The target is a conserved archaeal protein from Sulfolobus acidocaldarius.

Target sequence: MIRFTVCKDFPSHIKNQVWQIASDVKRMTEFWRGIKELNVVKNGDFYEGSVHFAFPASGKIRIEIENSLVRLVYLSGPMKGTQEISINETKLCSNWNVKLNFPYLLFERWIRDHFEQGARNALKRIVDSVQDSS

Starting nanobody, numbered sequentially along the chain: QVQLVESGGGLVQPGGSLRLSCAASRSVSSFLYAGWYRQAPGKERESVASHFPLDYTEYADSVKGRFTISRDNAKNTVYLQMNSLKPEDTAVYYCTTLEYDEDPSSWGQGTQVTVSS

Computed backbone of the complex, before any changes:
Amino acid sequence: MIRFTVCKDFPSHIKNQVWQIASDVKRMTEFWRGIKELNVVKNGDFYEGSVHFAFPASGKIRIEIENSLVRLVYLSGPMKGTQEISINETKLCSNWNVKLNFPYLLFERWIRDHFEQGARNALKRIVDSVQDSS
Amino acid sequence: QVQLVESGGGLVQPGGSLRLSCAASRSVSSFLYAGWYRQAPGKERESVASHFPLDYTEYADSVKGRFTISRDNAKNTVYLQMNSLKPEDTAVYYCTTLEYDEDPSSWGQGTQVTVSS
């Protein structure tokens, strides 16, 4: 089981701009570079489709959008579980709760490091994109 | 940012052998994943061989038993040994690595493998 939370601080006056970027499903692969390709369509209140990872694995995904929360639900492929992107007045956070499938379970320590550093980088890219464009 | 340079391609007859090399600008011992992909004209790029930690390897069904991926940490190099080559192995071969969320657009020019009688 891979469980962790990482956060990036930002000045509170840019919160709405940060969230507009962070919750934009169409731009997700620009910031989340551990995702090579995201092929989803809106189906009612959520998006669903396929995800292709930077290493050669793919799966089914659902993306649920709520007020101040985006939940990525990994349904099949290298893992099952959730990654939640959330925001408050000063922090953009990524919260992971996923179980690896065989054979990736054998390398859980390396994959945890990959996901954790990837999330730190993605949050930084999102916040920096708002601050650099101002 | 990792720089990757593929080499070792060429023209060989069916049944021949080639060894491809992928020289990395940083240590390959820390990579979560190192892999070889290939792309034939008019086809999508496909994974051929993958090397994970603890020397765990995966291969496309079409190359199992004929191809072997390895890492040489001392030379910062990933290899693909290709034996019993067939005309359907003709493609441009690319290497890639994944330490963290390194950009998948790090694809190089690749190295051409042509298997023809």

All structures and outcomes described here were predicted by computer, not measured in experiments.

## Variant 1

The first variant was Phe52→Leu/Pro104→Leu. The nanobody's Phe52, in CDR2, rested against the target's Tyr104 and Phe107, while Pro104, in CDR3, grazed its Arg33 and Ala54. In the predictions, the pair appeared to compromise binding severely. The pose shifted, with Leu52 meeting the target's Phe55 and Phe107 and Leu104 its Arg33. Losing a ring among aromatic neighbors may have been costly.

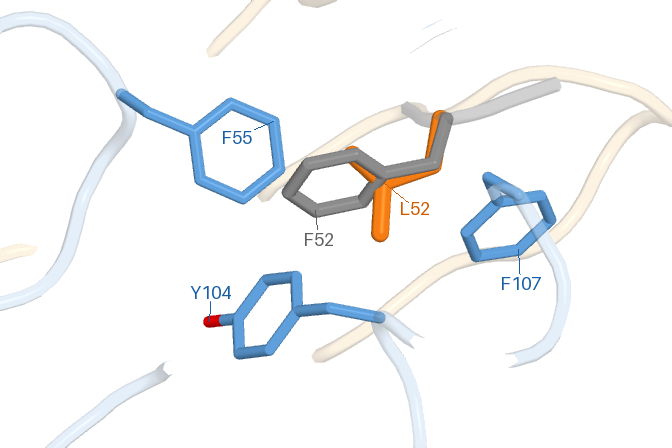
Phe52→Leu beside the target's Phe55, Tyr104 and Phe107, with the old side chain gray, the new one orange and target residues blue. Each close-up shows one of several predicted models, with close polar atoms joined by dashes; the description keeps to bonds found in a majority of the models.

## Variant 2

Pro53→Tyr/Leu54→Ser changed two CDR2 residues that lay against the target's Trp110, with Pro53 also touching its Phe107. When introduced into the parent sequence, these mutations greatly impaired predicted binding. No reliable pose emerged. Replacing a rigid proline and a nonpolar leucine may have spoiled the loop's fit to this helix.

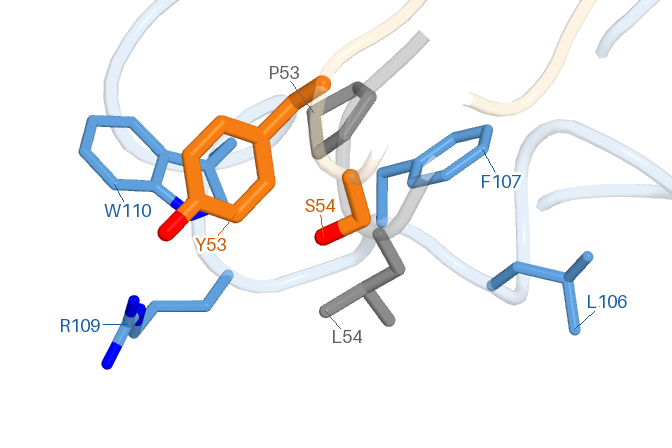
Pro53→Tyr/Leu54→Ser near the target's Phe107 and Trp110.

## Variant 3

Next came Tyr33→Leu/Leu54→Trp/Tyr56→Phe/Pro104→Ala. Tyr33, in CDR1, touched the target's Phe55 and Pro56, Leu54 its Trp110, and Tyr56 its Pro103, Leu106 and Phe107; Pro104 was peripheral. The computed effect was unfavorable. The nanobody settled differently: Trp54 moved to the target's Phe107, Phe56 kept only its Leu106, and the binder's Leu32 lost its hold on the target's His114. New hydrogen bonds from the binder's Tyr37 to the target backbone apparently did not compensate.

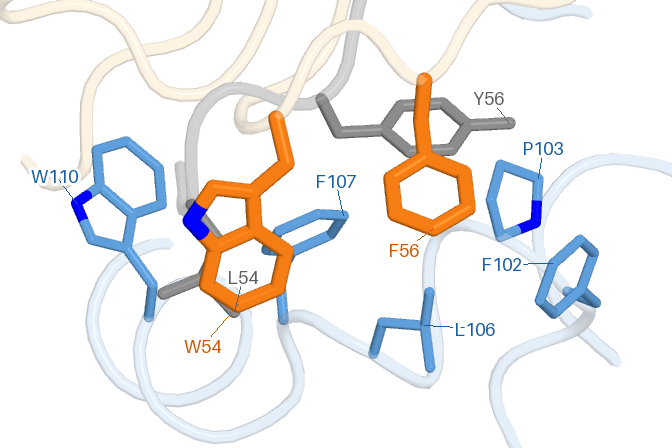
Leu54→Trp/Tyr56→Phe near the target's Pro103, Leu106, Phe107 and Trp110.

## Variant 4

Tyr56→Val/Leu98→Thr shortened two side chains. Tyr56 spanned the target's Pro103, Leu106 and Phe107, and Leu98, in CDR3, sat among its Ala54, Phe55 and His114. The prediction flagged a possible affinity loss. Val56 no longer reached the target's Pro103, and Thr98 only brushed the leucine's partners, suggesting that both sites were underfilled.

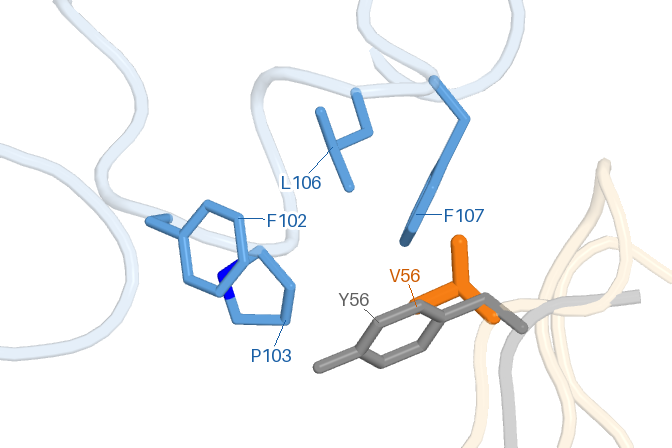
Tyr56→Val beside the target's Pro103, Leu106 and Phe107.

## Variant 5

This variant was Leu32→Phe/Leu98→His/Tyr100→Leu/Asp101→Tyr. The binder's Leu32, Leu98 and Tyr100 all engaged the target's His114, which Asp101 skimmed; Leu32 also touched its Trp110 and Ile111. Modelled binding came out far weaker than for the parent sequence. His98 hydrogen-bonded to the target's His114 but left its Ala54 and Phe55, while positions 32 and 100 lost the histidine. One new polar bond probably could not repay those losses.

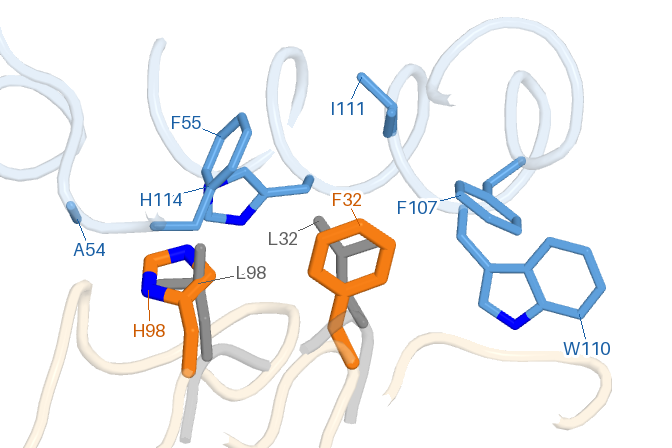
Leu32→Phe/Leu98→His among the target's Ala54, Phe55, Trp110, Ile111 and His114.

## Variant 6

Phe52→Ile/Leu98→Ala altered the residue facing the target's Tyr104 and Phe107 and the one facing its Ala54, Phe55 and His114. In the model, this appeared to weaken binding drastically. The complex could not be placed with confidence, plausibly because two hydrophobic contacts shrank at once.

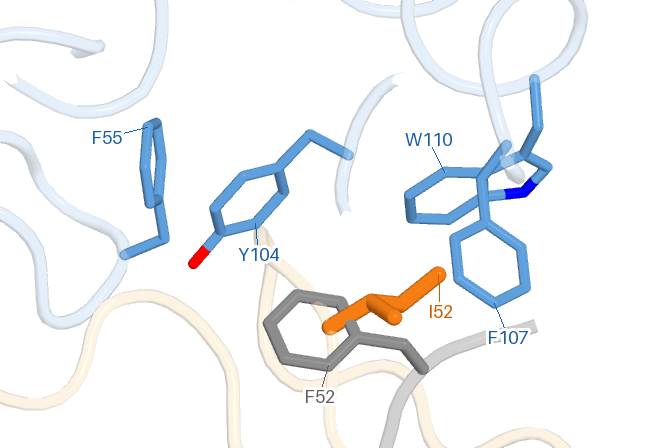
Phe52→Ile near the target's Phe55, Tyr104 and Phe107.

## Variant 7

Leu98→Ile/Glu99→Pro changed adjacent CDR3 positions. Leu98 contacted the target's Ala54, Phe55 and His114, whereas Glu99 hardly reached that histidine. Together, the mutations improved predicted binding, and this variant became the parent sequence.

Ile98 retained all three partners, and the Pro99 backbone accepted a hydrogen bond from the target's His114. The binder's Leu32 and Phe52 also gained contact with the target's Phe55. A β-branched residue followed by proline restricts the backbone, which may have held CDR3 in a suitable shape.

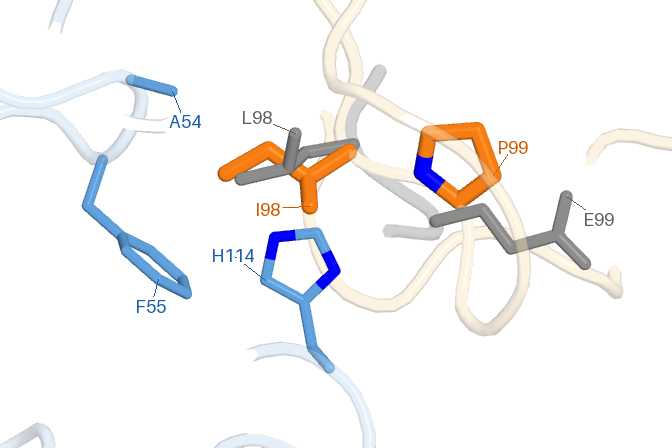
Leu98→Ile/Glu99→Pro beside the target's Ala54, Phe55 and His114.

## Variant 8

Phe52→Val/Pro104→Leu followed. Phe52 now touched the target's Phe55, Pro56, Tyr104 and Phe107, and Pro104 its Arg33, Ala54 and His114. The predicted effect was strongly unfavorable, and no dependable pose was found. Leucine, isoleucine and valine at position 52 had all fared badly, hinting at a need for the ring, although each came with another mutation.

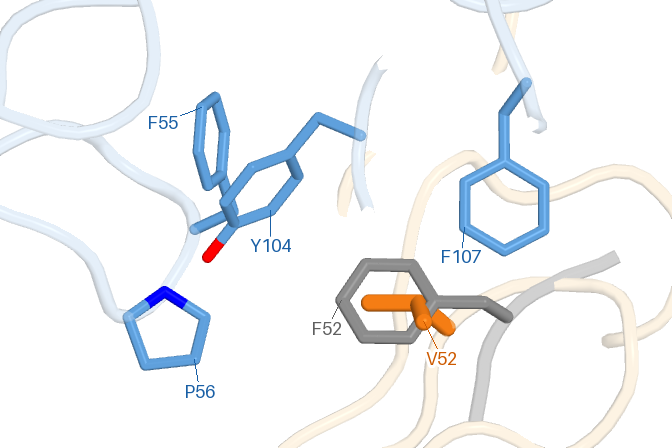
Phe52→Val among the target's Phe55, Pro56, Tyr104 and Phe107.

## Variant 9

Ile98→Ser/Pro99→Tyr replaced the isoleucine lying against the target's Ala54, Phe55 and His114 and the proline bonded to that histidine. The calculation pointed to a loss of affinity. Both new residues made only glancing contact. The binder's Tyr100 took over the backbone hydrogen bond, but serine was probably too small and polar to replace isoleucine.

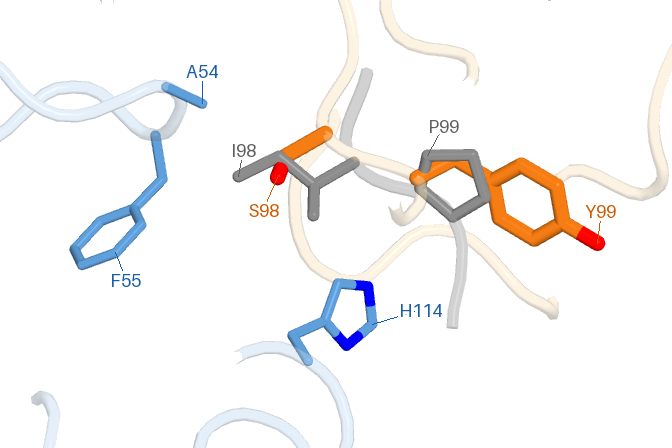
Ile98→Ser/Pro99→Tyr near the target's Ala54, Phe55 and His114.

## Variant 10

This variant combined Leu54→Glu/Tyr56→Phe/Glu58→Arg/Asp103→Leu. Leu54, Tyr56 and, faintly, Glu58 met the target's helix between Pro103 and Trp110. Asp103 formed salt bridges with the target's Arg33 and Arg125 and a hydrogen bond with its Asn121. Predicted binding was much weaker than for the parent sequence, with no trustworthy pose. Leucine cannot make the aspartate's polar bonds, and placing charge beside the target's Trp110 may have added to the damage.

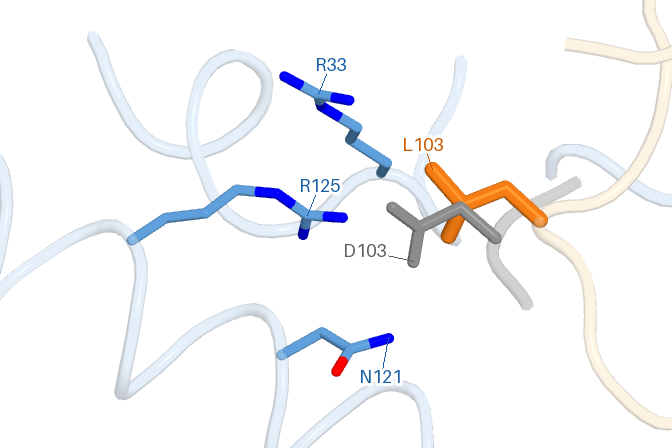
Asp103→Leu near the target's Arg33, Asn121 and Arg125.

## Variant 11

In Tyr56→Phe/Ile98→Trp, the tyrosine had covered the target's Pro103, Leu106 and Phe107, and the isoleucine its Ala54, Phe55 and His114. The pair appeared neutral for predicted binding, and the parent sequence was retained. Trp98 reached further, to the target's Gly34 and Phe115, but Phe56 let go of its Leu106, and other contacts with its Phe55 and Pro56 disappeared. Gains and losses may have cancelled.

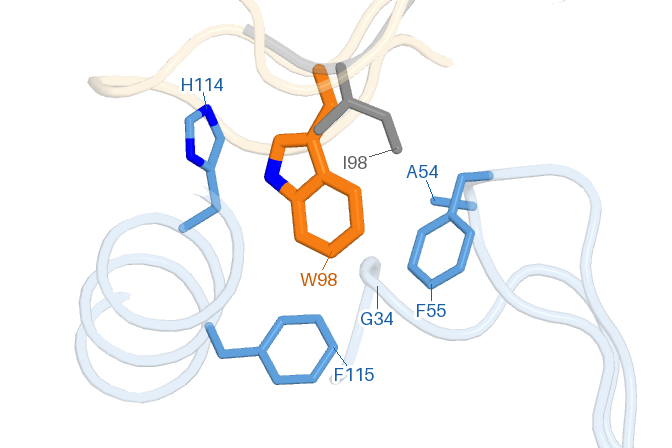
Ile98→Trp among the target's Gly34, Ala54, Phe55, His114 and Phe115.

## Variant 12

Ser50→Trp/Asp101→Gly changed two residues that scarcely met the target, at its Pro56 and Gln117 respectively. These mutations impaired modelled binding. Trp50 pressed against the target's Pro56 and the Gly101 backbone bonded to its His114, yet the binder's Leu32 lost the target's Phe55 and Ile111. The bulky ring may have disturbed its neighbors, or glycine may have loosened CDR3.

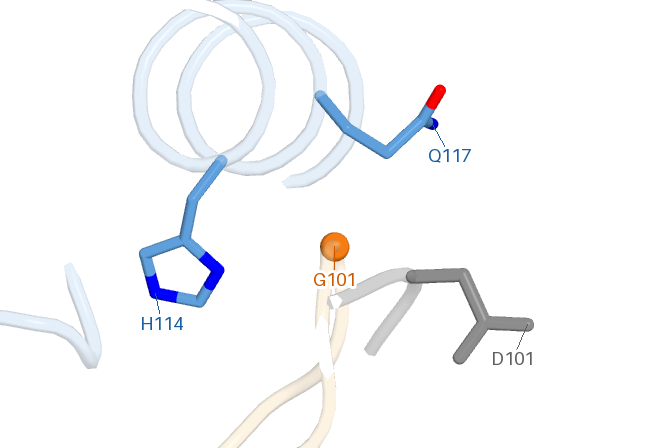
Asp101→Gly near the target's His114 and Gln117.

## Variant 13

Tyr100→Arg/Glu102→Ser returned to CDR3, where Tyr100 leaned on the target's Trp110 and Glu102 lightly touched its His114. The computed effect was favorable, and both mutations entered the parent sequence.

Arg100 kept the tryptophan contact and formed a salt bridge with the target's Asp113. The backbones of Arg100 and Ser102 both hydrogen-bonded to its His114. Arginine probably suited this spot because its long stalk can lie along a ring while its charged tip reaches an acid.

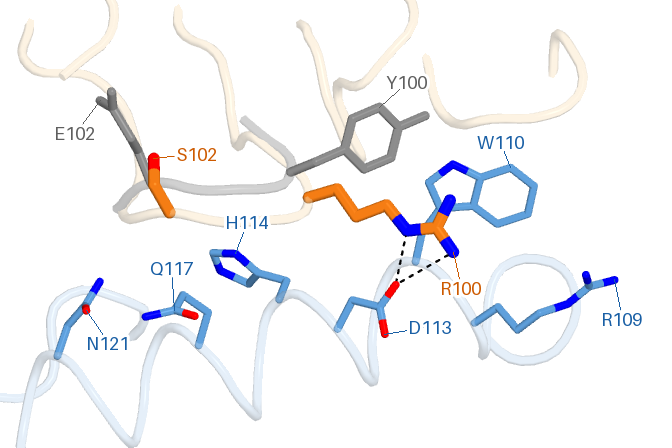
Tyr100→Arg/Glu102→Ser beside the target's Trp110, Asp113 and His114.

## Variant 14

Asp55→Gly/Ile98→Leu changed a CDR2 residue with no lasting target contact and the isoleucine facing the target's Ala54, Phe55 and His114. The model flagged a possible drop in affinity. Leu98 touched the same residues, but the binder's Ser102 lost its hydrogen bond to the target's His114. A subtle change in either loop's shape may have been responsible.

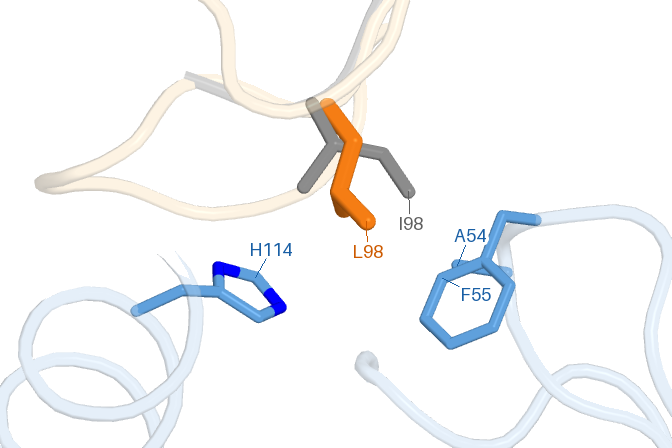
Ile98→Leu near the target's Ala54, Phe55 and His114.

## Variant 15

Pro53→Tyr/Ile98→Leu paired the same CDR3 mutation with replacement of the proline against the target's Phe107 and Trp110. Binding was predicted to be far weaker than for the parent sequence. Tyr53 kept only the tryptophan, Leu98 lost the target's Ala54, and the binder's Leu32 and Arg100 lost contacts with its His114. Both variants containing Tyr53 fell sharply, suggesting that compact proline fitted better.

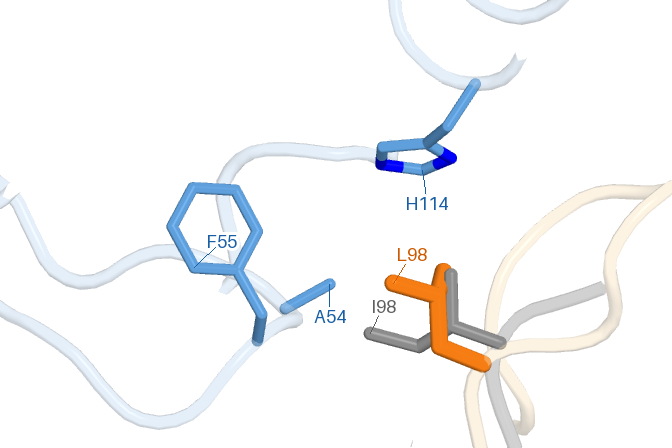
Ile98→Leu with the target's Ala54, Phe55 and His114.

## Variant 16

Leu32→Tyr/Ile98→Phe put rings at two positions flanking the target's His114; Leu32 also contacted its Trp110 and Ile111. Computed binding appeared badly compromised. Phe98 kept the isoleucine's partners, but Tyr32 held only the target's Trp110, and the binder's Pro99 and Arg100 lost their hydrogen bonds to the histidine. Since tryptophan had been tolerated at position 98, crowding at position 32 is a plausible cause.

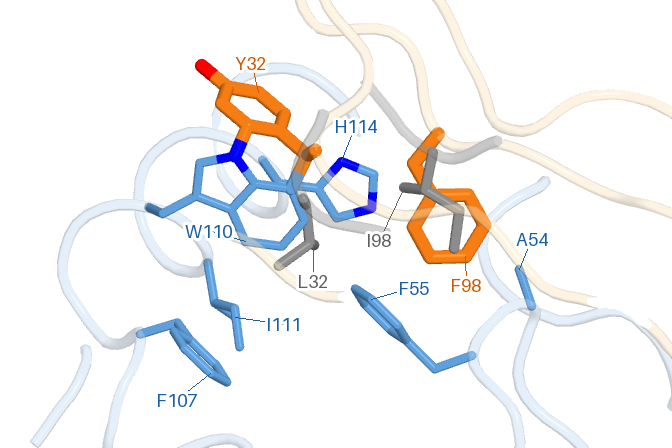
Leu32→Tyr/Ile98→Phe among the target's Phe55, Trp110, Ile111 and His114.

## Variant 17

Next was Val28→Ile/Phe31→Met/Leu54→Val/Pro104→Glu. In CDR1, Val28 had no consistent contact and Phe31 grazed the target's Trp110. Leu54 rested on that tryptophan, and Pro104 on the target's Arg33 and Ala54. Together, the four mutations strengthened predicted binding and were carried forward.

Glu104 formed salt bridges with the target's Arg33 and Arg125, and the binder's Asp103 gained a hydrogen bond to the backbone of that Arg33. The other three new residues made little or no contact, so a second acid beside two arginines is the likeliest explanation.

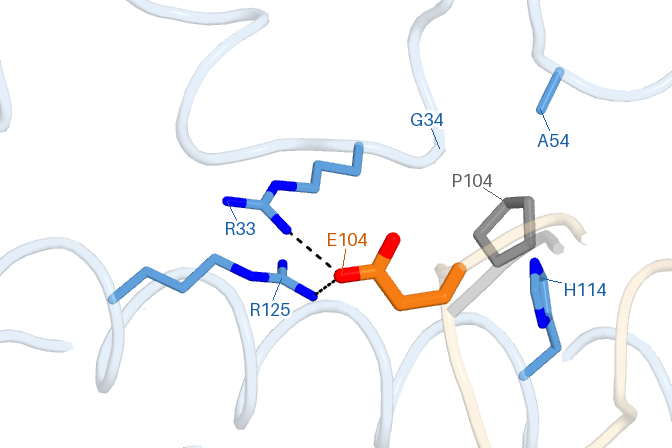
Pro104→Glu near the target's Arg33, Ala54 and Arg125.

## Variant 18

Ser29→Phe/Glu104→Phe replaced a CDR1 serine that skimmed the target's Trp110 and the glutamate paired with its Arg33 and Arg125. The predicted effect was highly unfavorable. Phe29 remained marginal, while Phe104 lay against the target's Arg33 without either salt bridge, and the binder's Asp103 lost its bond to that arginine's backbone. This supported, without proving, a role for negative charge at position 104.

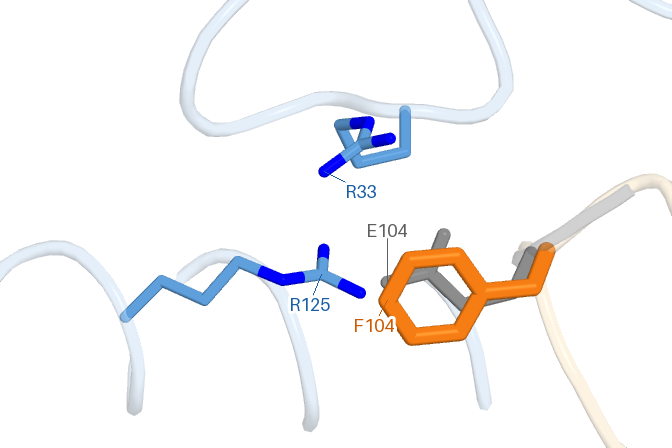
Ser29→Phe/Glu104→Phe, shown at position 104 beside the target's Arg33 and Arg125.

## The resulting design

Variant 17 was the best overall, with a confidently modelled interface and much stronger predicted binding than the starting nanobody. It carried Val28→Ile/Phe31→Met/Leu54→Val/Leu98→Ile/Glu99→Pro/Tyr100→Arg/Glu102→Ser/Pro104→Glu.

Final sequence: QVQLVESGGGLVQPGGSLRLSCAASRSISSMLYAGWYRQAPGKERESVASHFPVDYTEYADSVKGRFTISRDNAKNTVYLQMNSLKPEDTAVYYCTTIPRDSDESSWGQGTQVTVSS

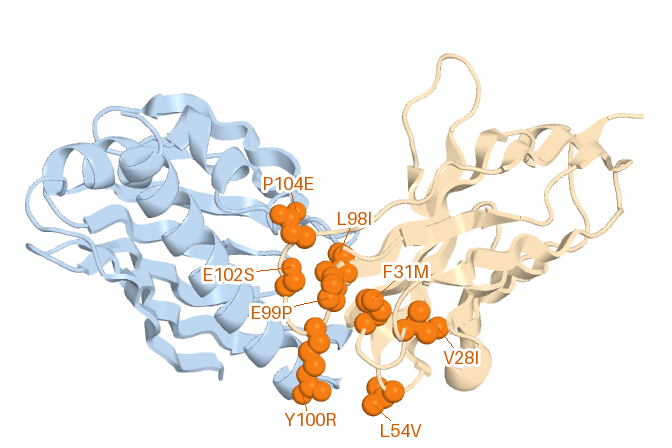
The final complex, with the target pale blue, the nanobody pale orange and side chains that differ from the start as orange spheres.

## What the predictions favor

Because mutations always came in groups, preferences at single positions remain inferences. The predictions favored a hydrophobic core against the target's Phe55, Pro56, Phe107 and Trp110: leucine at binder position 32, aromatic rings at 33, 52 and 56, proline at 53, and a substantial nonpolar residue, preferably isoleucine, at 98.

Around that core, they favored a CDR3 that offers backbone hydrogen bonds to the target's His114, as Pro99, Arg100 and Ser102 did. They also favored matched charges: arginine at binder position 100 for the target's Asp113, and acids at 103 and 104 for its Arg33 and Arg125.

The choices to avoid, according to the predictions, were rings at binder positions 32 and 53, aliphatic residues at 52, small or polar residues at 98, and hydrophobic replacements for the two acids.